The target was a SAM-dependent methyltransferase from Eubacteriales, or possibly one domain of it: MSDLEQKFLQEVTNKAAEAKLICGWDGAHFLAFLQKRGPARAMAEQARRGAVSEAFDRLAAKGRLDLSPEAVASKNDYADLFDDEAVNFFLEVLCEKGYFTAG

The starting binder was a 123-residue nanobody: EVQLVESGGGVVQPGRSLRLSCAASGFTFSKYMMHWVRQAPGKGLEWIGNIFTTGEPKYNPSLKSLVTISRDDSTNTLYLQMNSLRAEDTAIYYCARAAFRSDDPLTGFFQYWGKGTLVTVSS

Predicted complex (target, then binder):
């Protein structure tokens, strides 16, 4: 696992802990999936299937999509981990839920 | 390579309507949401709206009643319809495809831009 993938996994792990406090989602199974497949591959596979993370809709309902793996994966810090189609999927699902304000 | 080419700008009188086009190439257009943004003279970028891969549009609330975004995946073309134009709508209009999110949503969110098309609303 690259240094960048380790950084991504750490941020997602930290945010999953906060998501558990906010909406009761236990991220252990999801985090194990990221570790087993590697975060870059795991997120790209979900994007190719058109699937969002298990907590996505709950976090959206709480106005806390900033805690979602999709929001983390869309950050410029991690641009080298994901191809354009995967990033477009993350941005599209976030935008559909109103995550991005005008401007 | 990704290319976006806007057209349809020009000088128009207040109260008129105008339709802008954006020709896309170098990527599978139907797989990407697309955006319109504008920049008035001396101002920052203003997001107009986007259109999802499903064809559903979303608009800046301040412009919602004035604009319609559409797409034609068979011709790889994005459209912006503007109605009841006023002097404050004078701007360079860009189509854009987002590549990533940054801390500066005005400059980092839209990595892929066209050259823009100038709309001047003047009597």
């Amino acid at each position: 696992m690259s240094d960048l993938e380790q950084k991504f996994l750490q941020e997602v792990t930290n945010k999953a802990a906060e998501a558990k406090l906010i909406c009761g989602w236990d991220g252990a199974h999801f985090l194990a999936f990221l570790q087993k497949r590697g975060p870059a591959r795991a997120m790209a596979e979900q994007a190719r299937r058109g699937a969002v993370s298990e907590a996505f809709d709950r976090l959206a309902a709480k106005g806390r999509l900033d805690l979602s793996p999709e929001a983390v994966a869309s950050k410029n810090d991690y641009a080298d981990l994901f191809d354009d189609e995967a990033v477009n999927f993350f941005l599209e699902v976030l935008c559909e839920k109103g995550y991005f304000t005008a401007g | 390579e990704v290319q976006l080419v806007e057209s349809g700008g020009g000088v128009v009188q207040p109260g008129r309507s105008l339709r802008l086009s954006c020709a896309a190439s170098g990527f599978t257009f139907s797989k990407y949401m697309m955006h319109w943004v504008r920049q008035a003279p001396g101002k920052g970028l203003e997001w107009i709206g986007n259109i999802f891969t499903t064809g559903e549009p979303k608009y800046n609330p301040s412009l919602k009643s004035l604009v319609t975004i559409s797409r034609d995946d068979s011709t790889n073309t994005l459209y912006l319809q503007m109605n009841s134009l006023r002097a404050e709508d004078t701007a360079i209009y860009y189509c854009a495809r987002a590549a990533f999110r940054s801390d500066d949503p005005l400059t980092g969110f839209f990595q892929y831009w066209g050259k823009g098309t100038l709309v001047t609303v003047s009597s």

The site centred on a helical stretch of the target, where the acidic Asp84, Glu85, Glu92 and Glu96 lay alongside Val87, Asn88, Leu91 and Cys95. Neighbouring loops contributed Asn76, Tyr99 and Phe100. Numbering runs sequentially along each chain and follows no antibody scheme, and both chains happened to start with a Phe100. Nothing was measured in the laboratory: every structure and outcome here was computed.

The first step, Tyr32→Lys/Phe100→Ile/Ser102→Gly, gave a variant whose predicted affinity sank below that of the starting binder. In CDR1, Tyr32 had rested against target Asp84, Glu85 and Asn88. In CDR3, Phe100 had met target Asn76 and Val87, while Ser102 only grazed Asn76. The variant could not be placed reliably on the target, and no single edit could be blamed. The starting sequence remained the working design, the one on which the next edits were made.

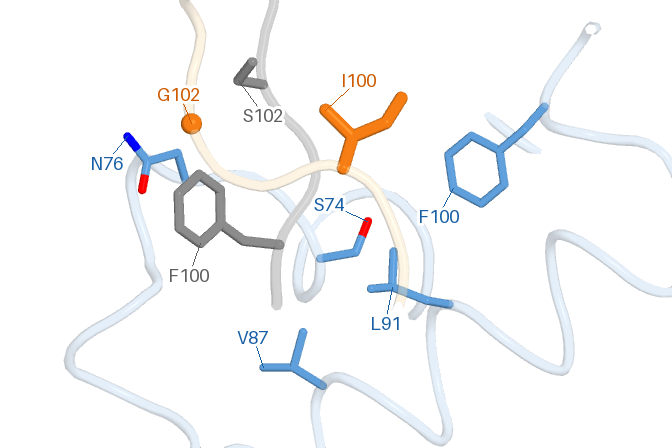
Binder edits Phe100→Ile/Ser102→Gly are overlaid on the earlier pose, with old side chains gray, new ones orange, and target residues including Asn76 and Val87 blue. Here and below, any dashes link polar atoms that lie close in one sampled model; the text follows the consensus of the predictions, so the two can differ.

With Phe52→Trp/Thr53→Lys/Phe100→Thr in place, the binder was expected to bind worse. In CDR2, Phe52 had covered target Glu92, Cys95 and Glu96, and Thr53 had hydrogen-bonded to Glu92. These changed together with the CDR3 ring at position 100, and no dependable pose emerged to show which mattered. The edits were dropped.

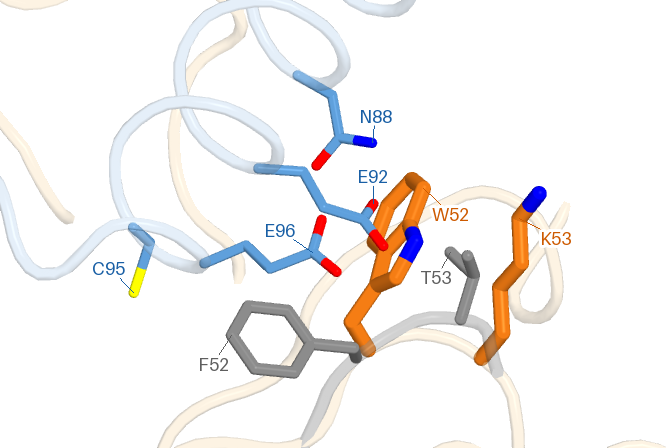
Binder edits Phe52→Trp/Thr53→Lys are overlaid on the earlier pose beside target Asn88, Glu92, Cys95 and Glu96.

For Phe52→Asp/Phe100→Tyr/Arg101→Leu, the computed verdict was that binding worsened. Arg101 in CDR3 had paired its backbone with those of target Ser74 and Asn76 while leaning on target Tyr99 and Phe100. Leucine lacks its reach, and an aspartate at binder position 52 might be repelled by target Glu92 and Glu96. With three edits and no trustworthy pose, both explanations stayed tentative, and the working design stood.

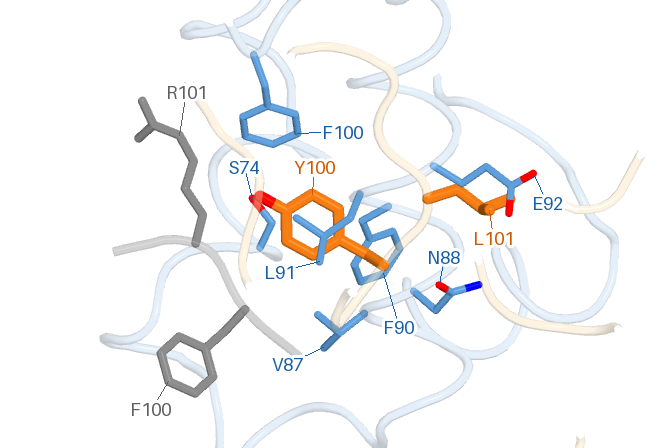
Binder edits Phe100→Tyr/Arg101→Leu are overlaid on the earlier pose near target Ser74, Val87, Leu91 and Phe100.

With Arg97→Asp alone, the binder was predicted to bind less avidly. This CDR3 arginine had formed a salt bridge with target Asp84. The variant's placement was uncertain, but reversing the charge presumably turned an attraction into a repulsion. The arginine stayed.

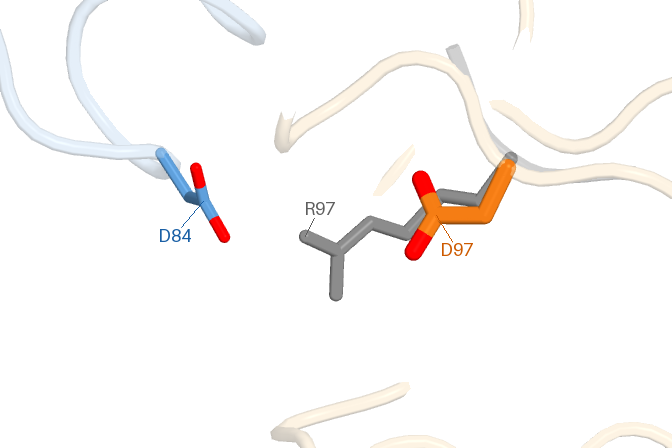
Binder edit Arg97→Asp is overlaid on the earlier pose opposite target Asp84.

The Tyr32→Phe variant's predicted affinity rose far above the working design's. The new ring lay against the same target residues as the old one, Asp84, Glu85 and Asn88, so the contacts alone did not explain the gain. One possibility was that the tyrosine hydroxyl had been partly shielded from water without finding a good hydrogen bond in return. This variant became the working design.

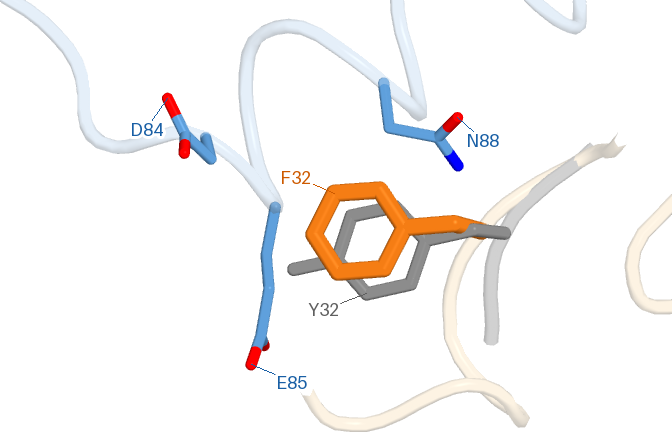
Binder edit Tyr32→Phe is shown against target Asp84, Glu85 and Asn88.

With Asp104→Asn in place, the binder was expected to bind about the same. Neither residue at this CDR3 position kept a consistent contact with the target, which probably explained why removing the charge mattered little. The edit was not kept.

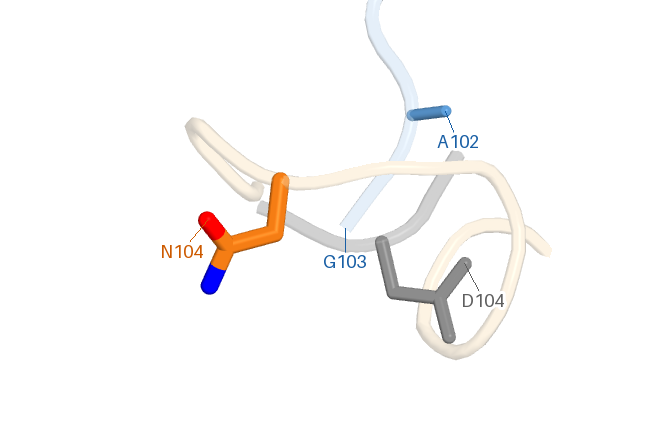
Binder edit Asp104→Asn is shown with target Ala102 and Gly103.

For Thr53→Lys, the computed verdict was that binding held roughly steady. The backbone hydrogen bond and packing with target Glu92 survived, while a salt bridge replaced the side-chain hydrogen bond. Charged groups give up favourable interactions with water when they pair, so this may have been an even trade. The working design retained threonine.

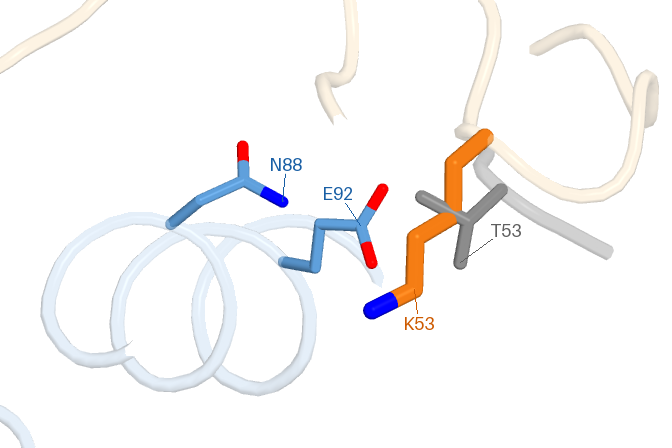
Binder edit Thr53→Lys is shown beside target Asn88 and Glu92.

With Arg101→Ser, the binder was predicted to bind far less avidly. In the working design, the arginine made a backbone hydrogen bond with target Ser74, hydrogen-bonded to target Tyr99, and lay against that ring and target Phe100. The variant found no convincing pose and was discarded. Serine offers the same backbone groups, so the loss pointed to the long, charged side chain.

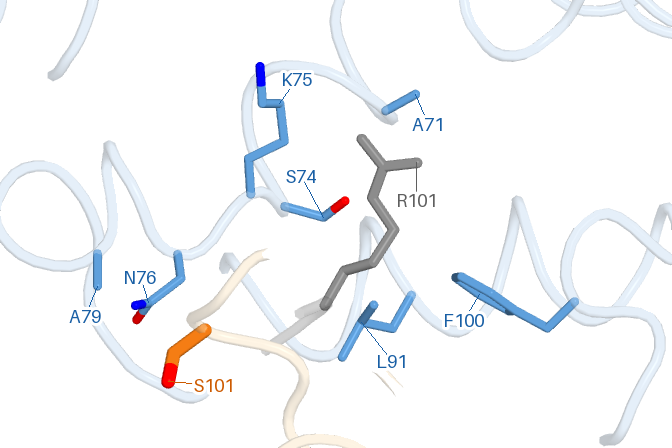
Binder edit Arg101→Ser is overlaid on the earlier pose near target Ala71, Ser74, Asn76 and Phe100.

The Phe32→Tyr/Arg101→Lys/Phe109→Arg variant's predicted affinity fell far below the working design's. It undid the earlier gain at position 32, replaced the arginine's flat guanidinium group with an amine, and put a charge where CDR3's Phe109 had touched target Phe100. Any of these could have hurt, and no reliable pose was available to inspect. The set was rejected without settling whether lysine alone could serve at position 101.

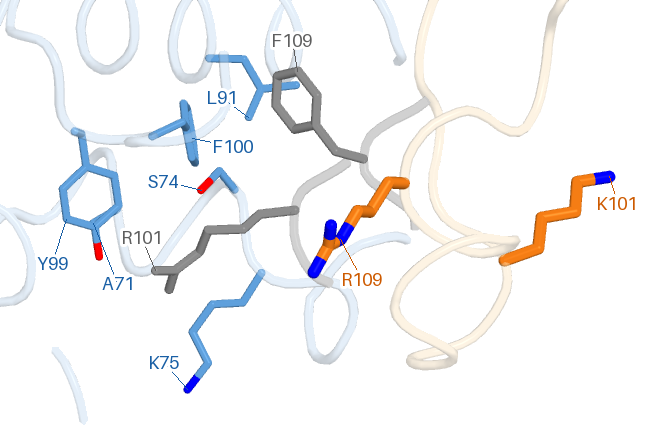
Binder edits Arg101→Lys/Phe109→Arg are overlaid on the earlier pose near target Ser74, Leu91, Tyr99 and Phe100.

With Arg97→Asn in place, the binder was expected to bind much worse. Asparagine could not preserve the salt bridge to target Asp84, and the binder's position again became uncertain. Since a neutral replacement also lost ground, repulsion was probably not the whole story for Arg97→Asp. The arginine itself seemed to matter, and it was retained.

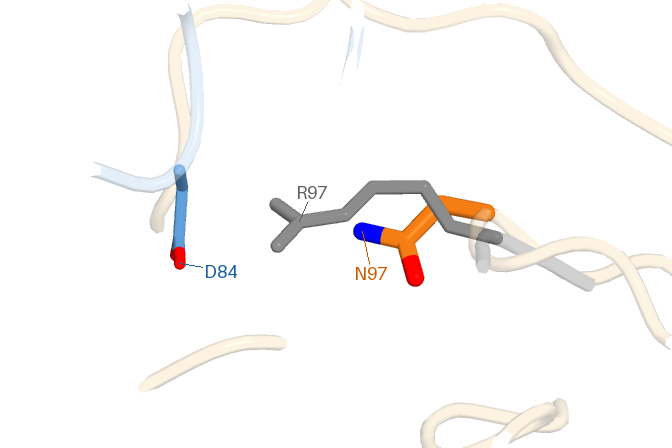
Binder edit Arg97→Asn is overlaid on the earlier pose opposite target Asp84.

For Phe32→Leu, the computed verdict was that binding worsened sharply. Leucine still met target Asp84 and Asn88 but lost Glu85, and the binder shifted. Its Arg101 and Asp103 gained contacts with target Lys75, while framework Trp47 left target Ala102 and CDR2's Lys58 lost a hydrogen bond to the backbone of target Cys95. Taken with the tyrosine result, this suggested that the position suited a flat ring without a hydroxyl. Phe32 stayed.

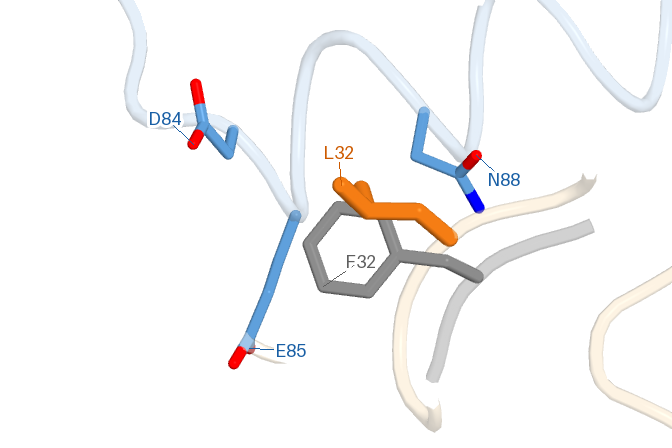
Binder edit Phe32→Leu is shown against target Asp84, Glu85 and Asn88.

With Thr53→Ser, the binder was predicted to bind more avidly. Serine kept the backbone and side-chain hydrogen bonds to target Glu92 but no longer packed against it. Elsewhere, binder Arg101 lost its hydrogen bond to target Tyr99. These losses did not explain an improvement, although removing the methyl group may have let the hydroxyl sit more comfortably. Ser53 joined Phe32 in the working design.

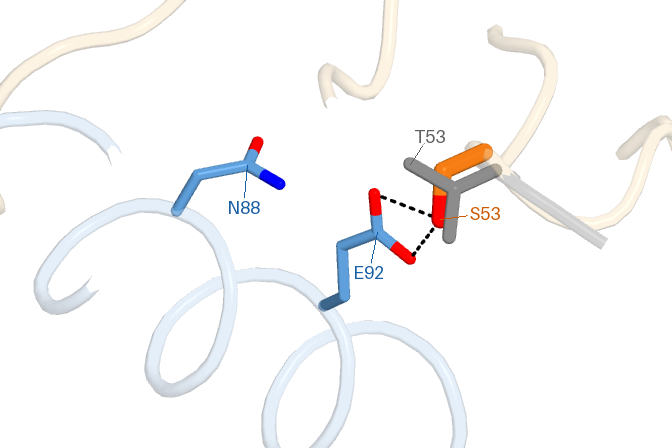
Binder edit Thr53→Ser is shown beside target Asn88 and Glu92.

The Phe100→Tyr/Pro105→Thr/Phe109→Met variant's predicted affinity climbed above the working design's. Binder Tyr100 preserved the ring's contacts with target Asn76, Ala79 and Val87 and added hydrogen bonds to the backbone of target Ala79 and Phe82. Thr105 brushed target Phe100 and Thr101, where proline had made no lasting contact, and Met109 took over the packing against target Phe100.

Elsewhere in CDR3, Arg101 gained hydrogen bonds to target Ser74 and the Ala71 backbone, and Asp104 gained one to target Tyr99. The new tyrosine hydroxyl was an appealing explanation, but removing proline could also have relaxed the loop, and this step did not separate the effects. All three edits were carried forward.

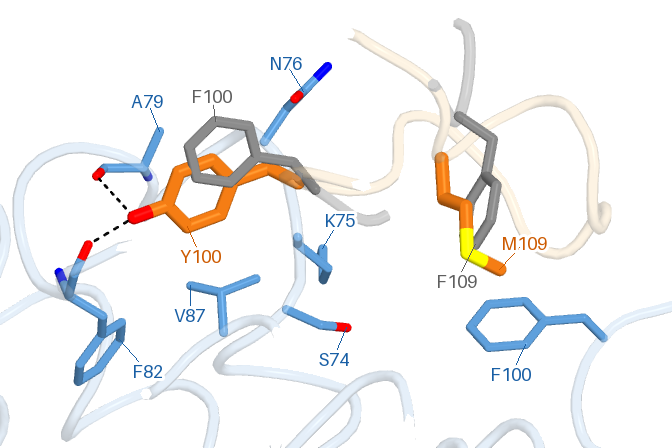
Binder edits Phe100→Tyr/Phe109→Met are shown with target Asn76, Ala79, Phe82, Val87 and Phe100.

With Phe52→Ile/Arg97→Trp/Tyr100→Asn in place, the binder was expected to bind far worse. The step removed the ring lying over target Glu92, Cys95 and Glu96, the charge paired with target Asp84, and the ring reaching target Ala79 and Val87. No credible pose remained, and the variant was dropped. The result agreed with the earlier losses at position 97, though the other edits may have contributed.

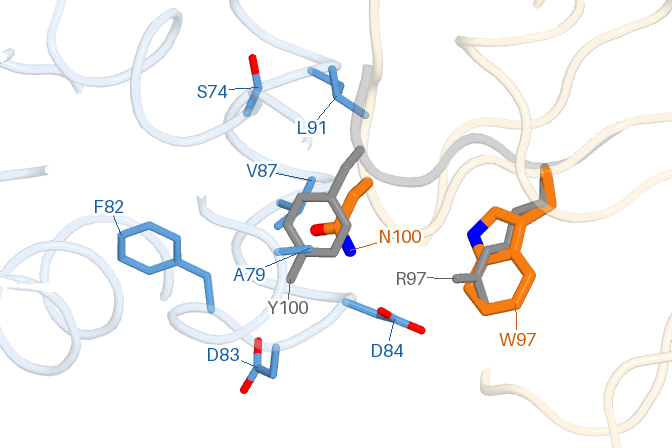
Binder edits Arg97→Trp/Tyr100→Asn are overlaid on the earlier pose near target Ala79, Phe82, Asp84 and Val87.

For Ala99→Gly, the computed verdict was essentially unchanged binding. Both versions of this CDR3 residue only skimmed target Val87 and Leu91. Binder Tyr100 picked up contacts with target Ser74 and Tyr78, while Arg101 stopped packing against target Tyr99, so the adjustments may have cancelled out. Alanine was retained.

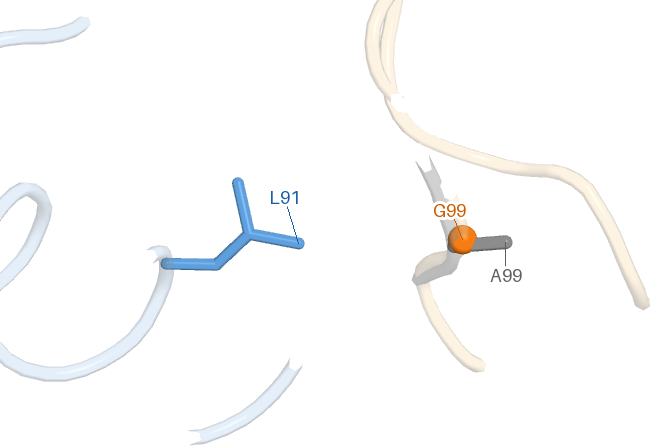
Binder edit Ala99→Gly is shown near target Leu91.

With Lys58→Arg/Asp104→Asn/Gln111→Ala, the binder was predicted to bind much as before. Arg58 kept the hydrogen bond to the backbone of target Cys95 and also reached Glu96. Asn104 kept a backbone pairing with target Thr101 but lost the contacts with Tyr99, and position 111 in CDR3 had no stable target partner either way. Binder Trp47 and Arg97 gained packing on target Ala102 and Asp84, respectively. The added contacts brought no clear net benefit, and the edits were left out.

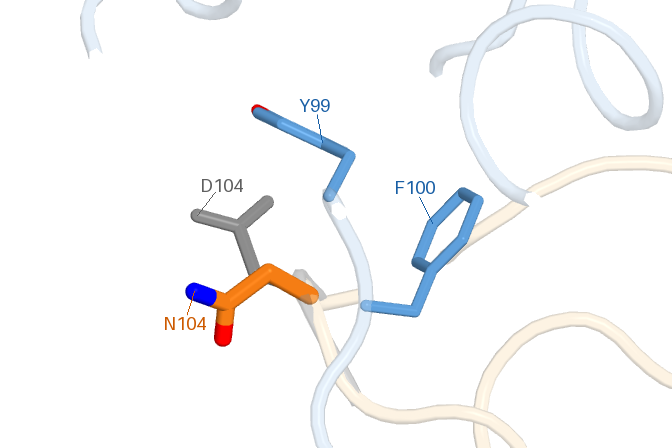
Binder edit Asp104→Asn is shown beside target Tyr99 and Phe100.

The best design overall therefore carried Tyr32→Phe/Thr53→Ser/Phe100→Tyr/Pro105→Thr/Phe109→Met. Its interface was modelled with confidence, and it was predicted to bind far better than the starting nanobody.

Its sequence was: EVQLVESGGGVVQPGRSLRLSCAASGFTFSKFMMHWVRQAPGKGLEWIGNIFSTGEPKYNPSLKSLVTISRDDSTNTLYLQMNSLRAEDTAIYYCARAAYRSDDTLTGMFQYWGKGTLVTVSS

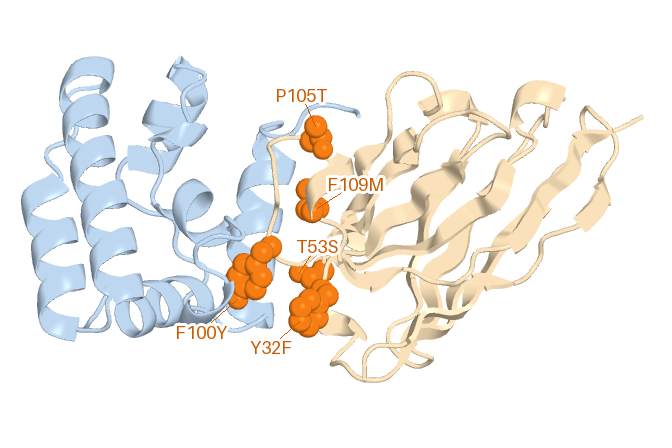
The whole final complex is shown with the target pale blue, the binder pale orange, and the side chains that differ from the start as orange spheres.

Along the target's acidic helix, the predictions favored arginine at binder position 97 to pair with Asp84, phenylalanine at 32 to lie against Asp84, Glu85 and Asn88, and a small serine at 53 to hydrogen-bond with Glu92. Binder Lys31 added a salt bridge to target Glu85, and Met33 and Phe52 supplied packing farther along the helix, although none of these three was tested alone.

Toward the target's loops, the predictions favored the long arginine at binder position 101, reaching target Ser74, Tyr99 and Phe100. They also favored binder Tyr100, Thr105 and Met109 as a set, with the tyrosine bonding to target backbone. Binder Asp104 and Leu106 paired their backbones with target Thr101.

The clearest things to avoid were an acidic or neutral replacement for binder Arg97, a short side chain at 101, and leucine or tyrosine at 32. Extra positive charge was not automatically useful on this acidic surface, as lysine at 53 showed. The predictions instead favored matching each side chain to its immediate partners, with a bare ring in one place and, as part of a larger change, a hydroxyl-bearing ring in another.